The starting design is a 126-residue nanobody modelled against a thioredoxin family protein from Actinomycetota, possibly a single domain of it.

Target sequence: MNAQASPEPAAPAPTGARPPRLAGLEQPGLVFFFDPASGRCRRVEGFLAQVLQRRRNHRTFKLYRVDRDARPELAQRFGIEAVPALAVLEGKQVRARLEEPRGCQDIERFLAPWLH

Starting nanobody: EVQLVESGGGVVQPGGSLRLSCAASGFTFSSNWMYWYRQAAGIERELIASINPDGKGVYVKSVKGRFTISRDNSENTMYLQMNSLRAEDTGLYYCAKLVNEDEIVLDLLDRFLYYWGQGTLVTVSS

The two are predicted to dock like this:
């Protein structure tokens, strides 16, 4: 699981050329937004792990974790106002989001379109 | 050509205030998120604040309540009002914008790039 959500800034783009459009995701992405000091966030991460373990879904998504304190602007850009939260990505687009899931059932229902 | 030019840095005593400006050109400023980063000696650049096209600011914990980001879309200018400055705020302050604004997912994929200004130096002497 990729735990890093804060990539290093890169050098400026070359003068006079349009930057190339970068490739999007080849498989669905799943982002978990969290507060590292929150027990509720830890509990929901455990629920997510349980849901993904079933029916061989451990590779269904490319997984990302976003620490809201380290990258608060990402939460805002993804339309996330409360943590814990989930967002599903396809290509370059956010397809769905769920804030403050209450348990495995909420998560499973949310992810159902992508689960085996 | 995208250009970002910071100004307003200087030397200030602890508890003081400064206002930074970032003049932008070469893109549709009013439709872009804008960012302030800073870099202290010996460490990597860190995000400190960002502002969406509608003027809503988002802040990291260390500056929240002390710094205010704002923008004037008619002047293509972003600002950072820094109050209650501390010695640890000393550093080079950069204005930044994403190269590909419409590809927000790329922020997560280690595939995003920024345009950067040259930076403006803020020194808080204790």
């Amino acid at each position: 699981m990729n735990a890093q959500a804060s990539p290093e800034p890169a050098a400026p783009a070359p003068t006079g050329a349009r930057p190339p459009r970068l490739a999007g995701l080849e498989q669905p992405g799943l982002v978990f937004f969290f507060d590292p000091a929150s027990g509720r966030c830890r509990r929901v991460e455990g629920f997510l792990a349980q849901v993904l373990q079933r029916r061989r879904n451990h590779r269904t998504f490319k997984l990302y974790r976003v620490d809201r304190d380290a990258r608060p602007e990402l939460a805002q850009r993804f339309g996330i106002e409360a943590v814990p939260a989930l967002a599903v990505l396809e290509g370059k687009q956010v397809r769905a989001r769920l804030e403050e899931p209450r348990g495995c059932q909420d998560i499973e229902r949310f992810l159902a379109p992508w689960l085996h | 050509e995208v250009q970002l030019v910071e100004s307003g840095g200087g030397v200030v005593q602890p508890g003081g205030s400064l206002r930074l400006s970032c003049a932008a050109s070469g893109f549709t400023f009013s439709s872009n998120w804008m960012y302030w980063y800073r870099q202290a000696a010996g460490i990597e650049r860190e995000l400190i604040a960002s502002i969406n096209p509608d003027g809503k600011g988002v802040y990291v914990k260390s500056v929240k309540g002390r710094f205010t980001i704002s923008r004037d879309n008619s002047e293509n200018t972003m600002y950072l009002q820094m109050n209650s400055l501390r010695a640890e705020d000393t550093g080079l302050y950069y204005c930044a914008k994403l190269v590909n604004e419409d590809e927000i997912v790329l922020d997560l994929l280690d595939r995003f790039l920024y345009y950067w200004g040259q930076g403006t130096l803020v020194t808080v002497s204790s």

All structures and outcomes below are computed predictions, plausible but untested by experiment. Numbering is sequential along each chain, with no antibody scheme, and residues belong to the nanobody unless marked as the target's.

CDR3 forms most of the interface. Glu101 makes a salt bridge to target Arg77, and Glu103 to target Arg21 and Lys92. Ile104, Val105, Leu108 and Leu109 cover a largely hydrophobic surface that includes target Leu25, Tyr64, Phe78 and Leu89. Trp33, Tyr35, Leu47, Lys56, Val58 and Val60 line the target helix around Pro72 to Arg77. Each design is made from the incumbent, the best design so far, and compared with it.

## Design 1: I104V and L108G

I104V with L108G leaves predicted affinity about the same, and the start remains the incumbent. The nanobody adopts a different pose, where Val104 keeps target Arg77 but exchanges target Phe78 for Leu74. Gly108 gives up the leucine's packing on target Tyr64 and Phe78 and only grazes target Arg71. The new pose may compensate for the lost hydrophobic bulk.

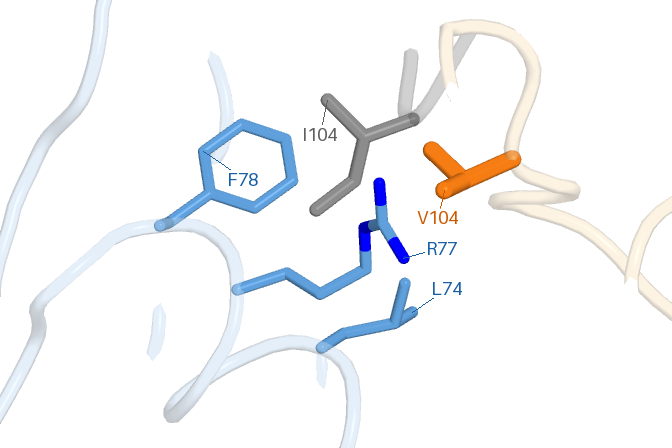
I104V near target Leu74, Arg77 and Phe78, with the old side chain gray, the new one orange and target residues blue. Only one of the repeated predictions is pictured each time, with dashes for its possible hydrogen bonds; the text counts only contacts that most of the models share.

## Design 2: K56Y and V105Y

K56Y and V105Y together are predicted to destabilize the complex. In the incumbent, Lys56 of CDR2 rests on target Gln76, and Val105 sits among target Leu25, Leu89, Lys92 and Gln93. The variant cannot be placed reliably. An aromatic ring may fit poorly at either site, but the two effects cannot be separated.

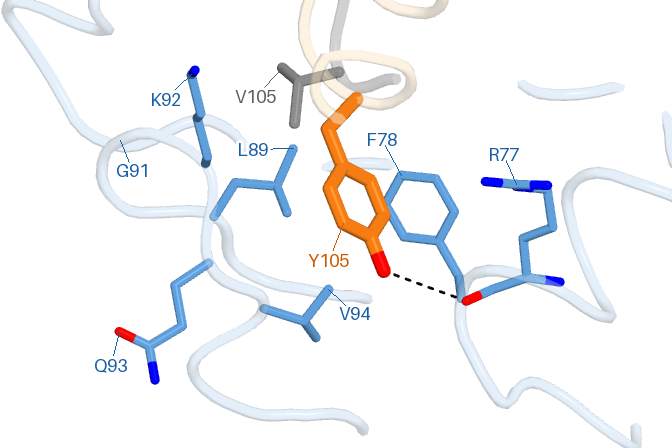
V105Y with target Leu89, Lys92, Gln93 and their neighbours.

## Design 3: D102I and V105T

Predicted affinity falls with D102I and V105T. Asp102 has no lasting target contact in the incumbent, while threonine at 105 keeps valine's shape but brings a hydroxyl to a partly hydrophobic site. Either that polarity or a change in loop conformation could be responsible, and the variant's pose is too uncertain to decide.

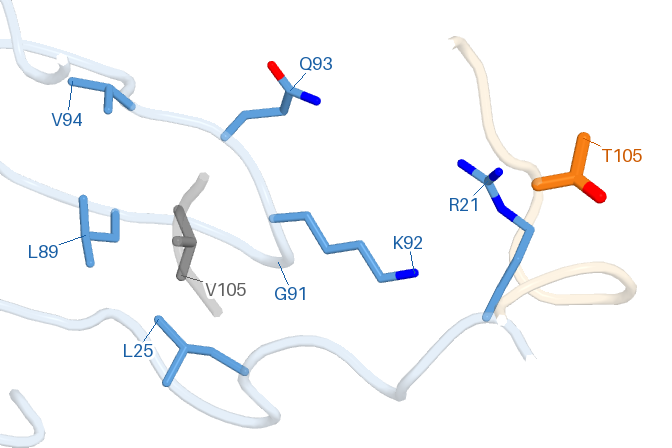
V105T laid onto the earlier design's pose, near target Leu25, Leu89, Lys92 and Gln93.

## Design 4: D107M

D107M is predicted to stabilize the complex, and this design becomes the incumbent. Asp107 lies against target Leu74, whereas methionine reaches both target Leu74 and Arg77. A longer, uncharged side chain probably suits the leucine better than a carboxylate, which is costly to shield from water. Elsewhere, Tyr35 gains packing on target Glu73, Ile104 reaches target Val94, and Lys56 forms a backbone hydrogen bond with target Gln76.

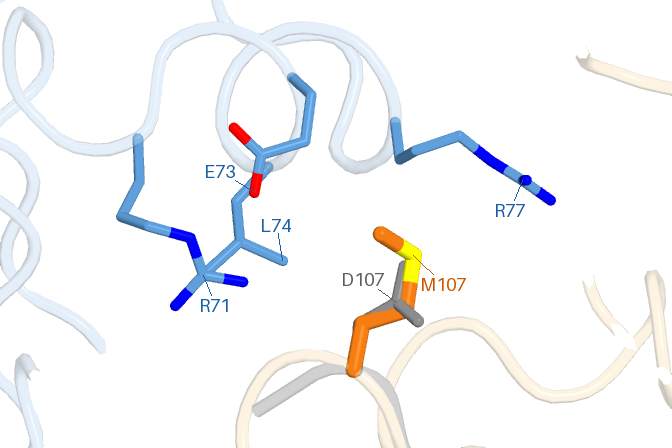
D107M among target Arg71, Glu73, Leu74 and Arg77.

## Design 5: I104L

I104L is level with the incumbent by the score and is not kept. Leucine retains contact with target Arg77 and trades target Val94 for Phe78. Lys56 gains a salt bridge to target Glu81, but Leu109 leaves target Leu25 and Tyr64, so gains and losses may cancel.

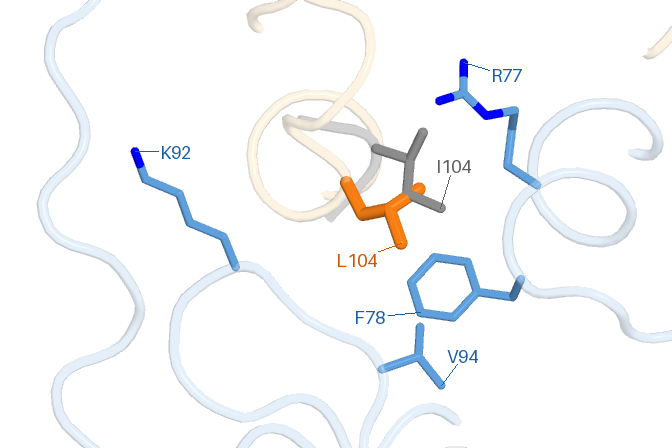
I104L beside target Arg77, Phe78, Lys92 and Val94.

## Design 6: V105H and R111F

Combining V105H and R111F makes little difference to predicted affinity, so the incumbent stands. In a shifted pose, His105 touches target Gly24 and Lys92 in place of the valine's broader contacts. Phe111 leans on target Pro20, giving up the arginine's hydrogen bonds to the backbone of target Ala23 and Gly24. A new salt bridge from Asp110 to target Arg71 may help offset these losses.

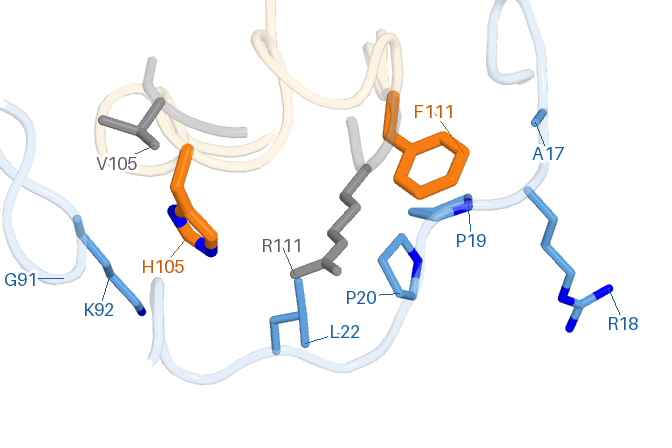
V105H and R111F with target Pro19, Pro20, Leu22 and Lys92.

## Design 7: L108S and L113F

The design carrying L108S and L113F is inferior by the score. In the incumbent, Leu108 lies against target Tyr64 and Leu113 against target Pro20, but the variant yields no dependable pose. A small polar serine may be a poor partner for the tyrosine ring. Glycine is tolerated at 108 in design 1, however, so lost bulk alone is an incomplete explanation.

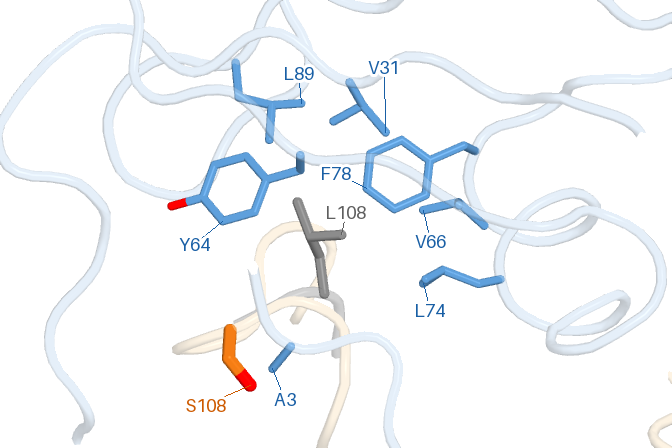
L108S laid onto the earlier design's pose, near target Val31, Tyr64, Leu74 and Phe78.

## Design 8: R111Y and L113F

With R111Y and L113F, predicted affinity holds steady, and neither mutation is kept. The pose shifts, and Tyr111 rests on target Leu22 instead of bonding to the target backbone. Phe113 moves from target Pro20 to Pro9 and Pro19, whose rings are common partners for aromatic side chains. Its tolerance here suggests that L108S is the more damaging mutation in design 7.

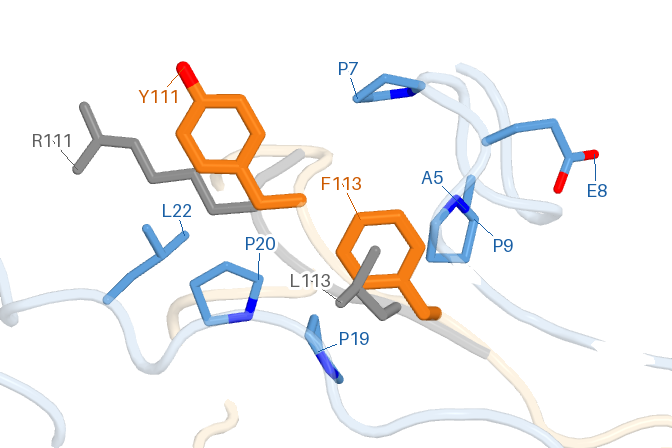
R111Y and L113F near target Pro9, Pro19, Pro20 and Leu22.

## Design 9: N52R and D110S

N52R plus D110S is predicted to destabilize the complex. Position 52 in CDR2 only brushes target Gln76 before and after, and Ser110 loses a marginal contact with target Pro7. These local changes explain little. The cost may be indirect, since hydrogen bonds from Lys56 to target Gln76 and from Arg111 to target Gly24 disappear.

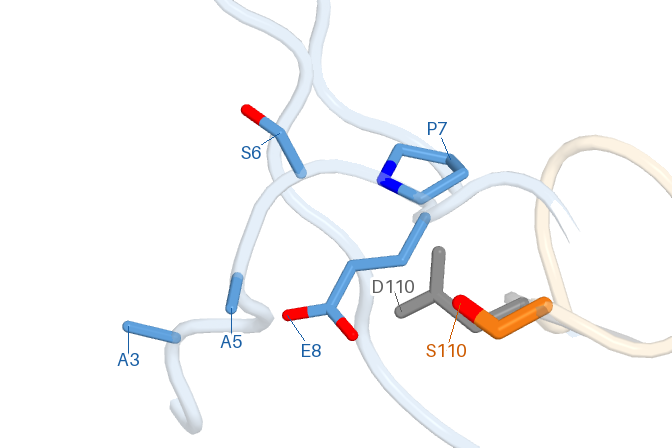
D110S alongside target Ala5, Ser6, Pro7 and Glu8.

## Design 10: L109S and F112G

L109S and F112G together are neutral by the score, and the incumbent stays. Leu109 lies against target Gly24, Leu25 and Tyr64, and Phe112 skims target Pro7, Glu8 and Leu22, while neither replacement holds a contact. The pose shifts, and Met107 gains a backbone hydrogen bond to target Arg71. Both large side chains appear dispensable in this background.

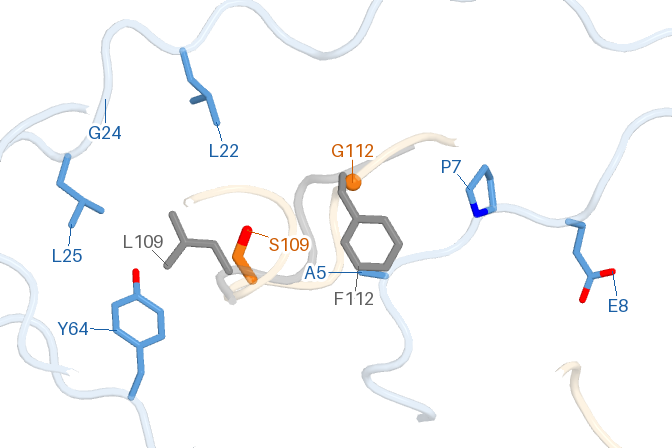
L109S and F112G with target Pro7, Leu22, Leu25 and Tyr64.

## Design 11: M107Q

Predicted affinity is essentially unchanged by M107Q, so methionine is retained. Glutamine replaces packing on target Leu74 and Arg77 with a hydrogen bond to that arginine, and Asp110 pairs with target Arg71. Methionine and glutamine are both uncharged and longer than aspartate, which suggests that these properties matter more here than hydrophobicity.

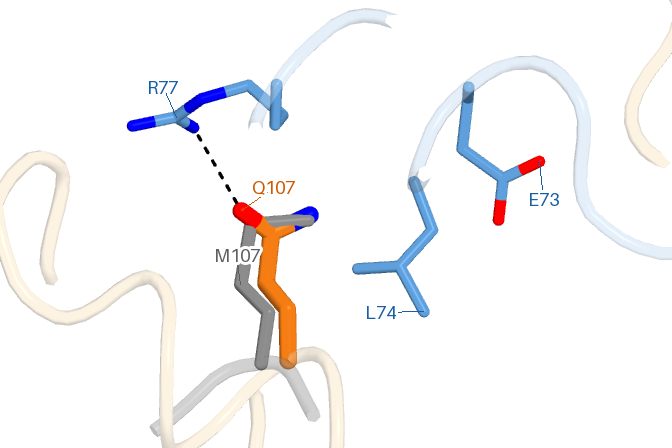
M107Q next to target Glu73, Leu74 and Arg77.

## Design 12: D110T

D110T has no clear effect on predicted stability and is not carried forward. Threonine settles against target Ser6, where aspartate only grazes target Pro7. Trp116 gains contact with target Pro12, while Arg111 loses its hydrogen bond to target Gly24. This peripheral position does not seem to need a charge.

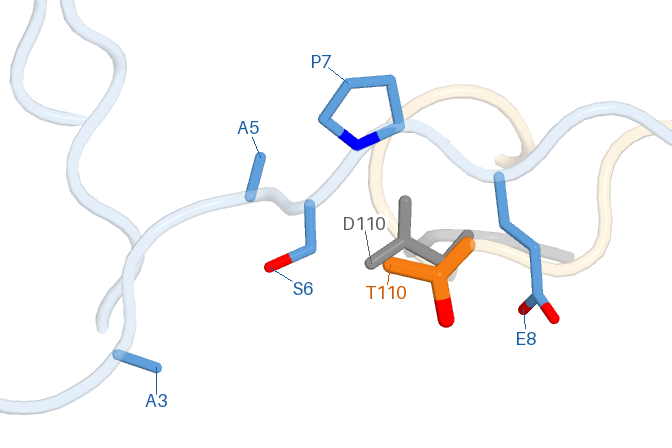
D110T near target Ala5, Ser6, Pro7 and Glu8.

## Design 13: E101Y

Predicted affinity falls with E101Y. Tyrosine preserves the backbone hydrogen bond to target Arg77 but cannot replace the glutamate's salt bridge. As the pose shifts, Tyr35 also loses its hydrogen bond to that arginine, and Val105 leaves target Leu89 and Gln93. The charge pair probably helps hold the arginine where several nanobody residues can engage it.

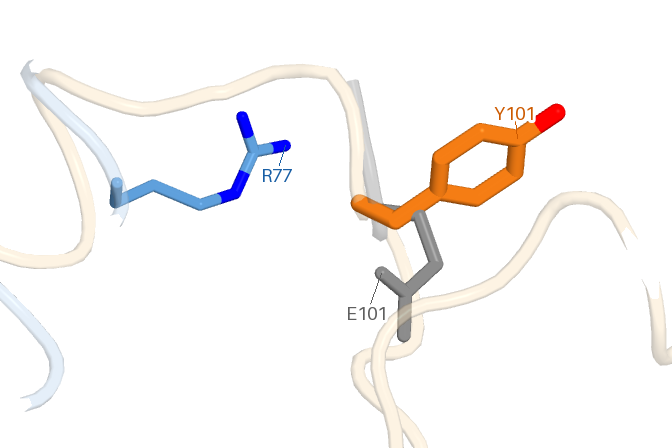
E101Y beside target Arg77.

## Design 14: E103D and D110N

The design with E103D and D110N is superior by the score and becomes the incumbent. The shorter Asp103 keeps both the packing and the salt bridge with target Lys92, while Asn110 lightly touches target Arg71 instead of Pro7. In the shifted pose, Met107 gains a backbone hydrogen bond to target Arg71, although Ile104 and Val105 lose some packing. That bond also appears in the neutral design 10, so the contacts do not fully explain the gain, and neither mutation can be credited alone.

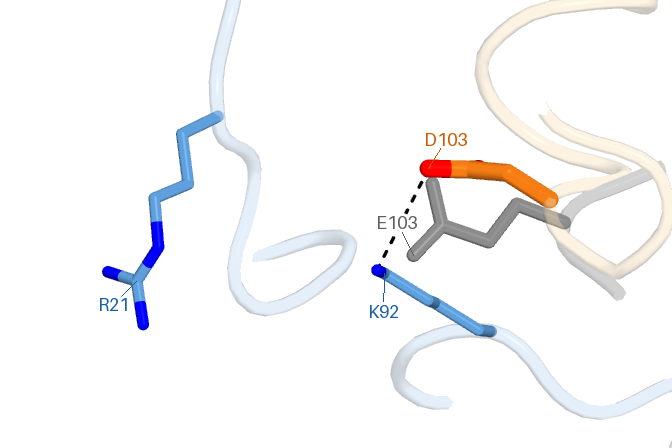
E103D with target Arg21 and Lys92.

## Design 15: I104L and F112G

Predicted affinity rises with I104L and F112G, and both are carried forward. Leu104 keeps the isoleucine's contacts with target Arg77 and Phe78 and adds a main-chain hydrogen bond with target Lys92. Gly112 gives up only a slight touch on target Arg71. The pose shifts, bringing Met107 onto target Glu73 and loosening Val105 from target Lys92. Each mutation appears earlier in a neutral design, so the benefit probably depends on their combination or on the new background.

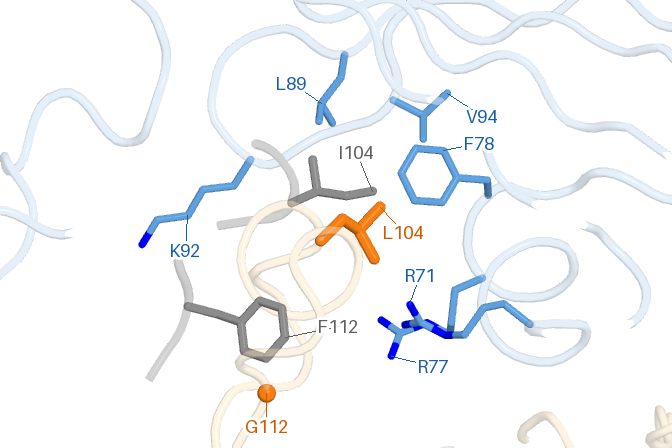
I104L and F112G near target Arg71, Arg77, Phe78 and Lys92.

## Design 16: S50M and L108Y

S50M with L108Y is predicted to destabilize the complex severely. In the incumbent, Ser50 of CDR2 hydrogen-bonds to target Gln76, and Leu108 fits against target Val31 and Tyr64. Methionine removes the bonding hydroxyl, and both mutations add bulk within the interface. Crowding is a plausible cause, but no trustworthy pose emerges to confirm it.

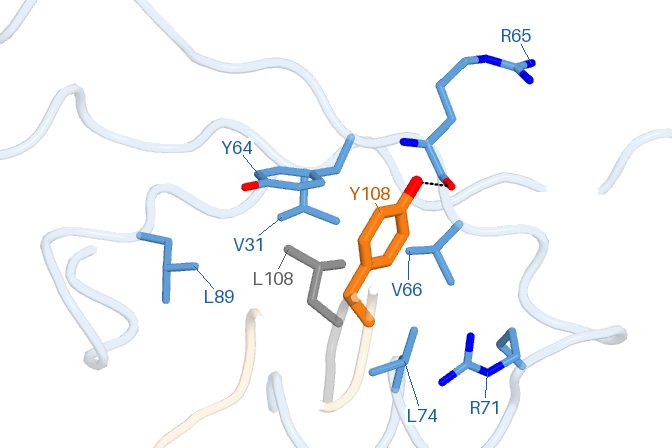
L108Y among target Val31, Tyr64, Val66 and Leu74.

## Design 17: L104I and V105D

Predicted affinity falls sharply with L104I and V105D. Ile104 loses the leucine's packing on target Arg77 and Phe78 and its main-chain bond with target Lys92. Asp105 finds a salt bridge to target Lys62 and a hydrogen bond to target Tyr64, but in the shifted pose Ser50 and Lys56 lose their bonds to target Gln76. Since earlier incumbents accommodate isoleucine, the new charge near a hydrophobic surface is the likelier cause, though it is not tested alone.

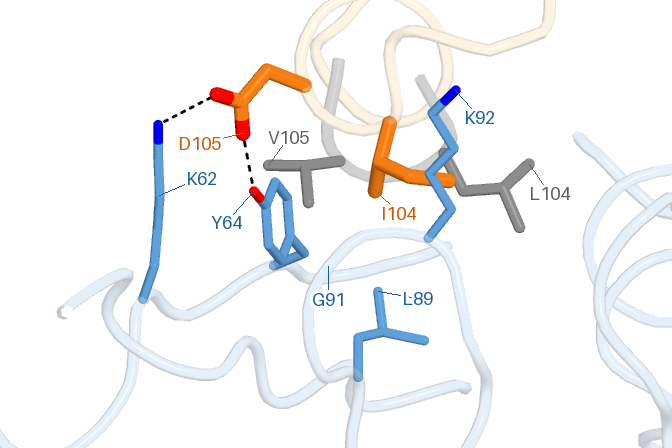
L104I and V105D near target Lys62, Tyr64, Leu89 and Lys92, with the old binder laid onto the new pose.

## Design 18: N32S and R111E

N32S and R111E together are predicted to stabilize the complex, and both are kept. Position 32 in CDR1 has no stable target contact before or after. Arg111 also lacks a partner in the incumbent, whereas Glu111 forms a salt bridge with target Arg18. The pose shifts, and the framework engages the target's N-terminal segment: Tyr37 meets target Ala10, Glu44 meets target Pro12, and Arg45 pairs with target Glu8. Charge complementarity is a plausible contributor, but an indirect effect of N32S cannot be excluded.

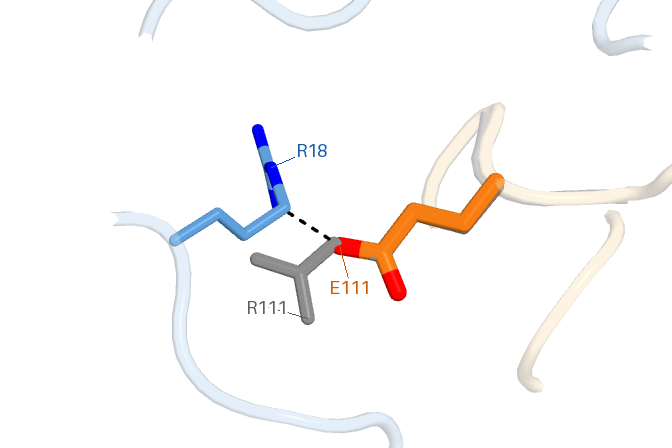
R111E and target Arg18, with the old binder laid onto the new pose.

## The final design and the target's preferences

Design 18 is the best overall and is far superior to the start by the score. It carries N32S, E103D, I104L, D107M, D110N, R111E and F112G, and its interface is predicted with confidence.

Final nanobody: EVQLVESGGGVVQPGGSLRLSCAASGFTFSSSWMYWYRQAAGIERELIASINPDGKGVYVKSVKGRFTISRDNSENTMYLQMNSLRAEDTGLYYCAKLVNEDDLVLMLLNEGLYYWGQGTLVTVSS

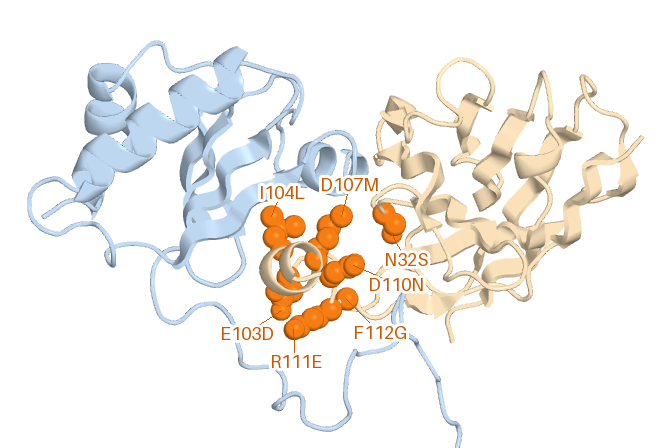
The whole final complex, with the target pale blue, the binder pale orange and side chains that differ from the start as orange spheres.

The predictions favor a binder that surrounds target Arg77 and its helix. This calls for an acid at 101, an aliphatic residue at 104 (leucine in the final background) and a long, uncharged side chain at 107. They also favor keeping the small Ser50 bonded to target Gln76, Val105 against target Leu25, and Leu108 against target Val31, Tyr64 and Leu74. Around this core, acids at 103 and 111 complement target Lys92 and Arg18, while positions 109, 110 and 112 are more forgiving.

The predictions disfavor aspartate at 107 and loss of the salt bridge at 101. With less certainty, because the mutations come in pairs, they also argue against a negative charge at 105, serine or tyrosine at 108, and added bulk at 50 or 52.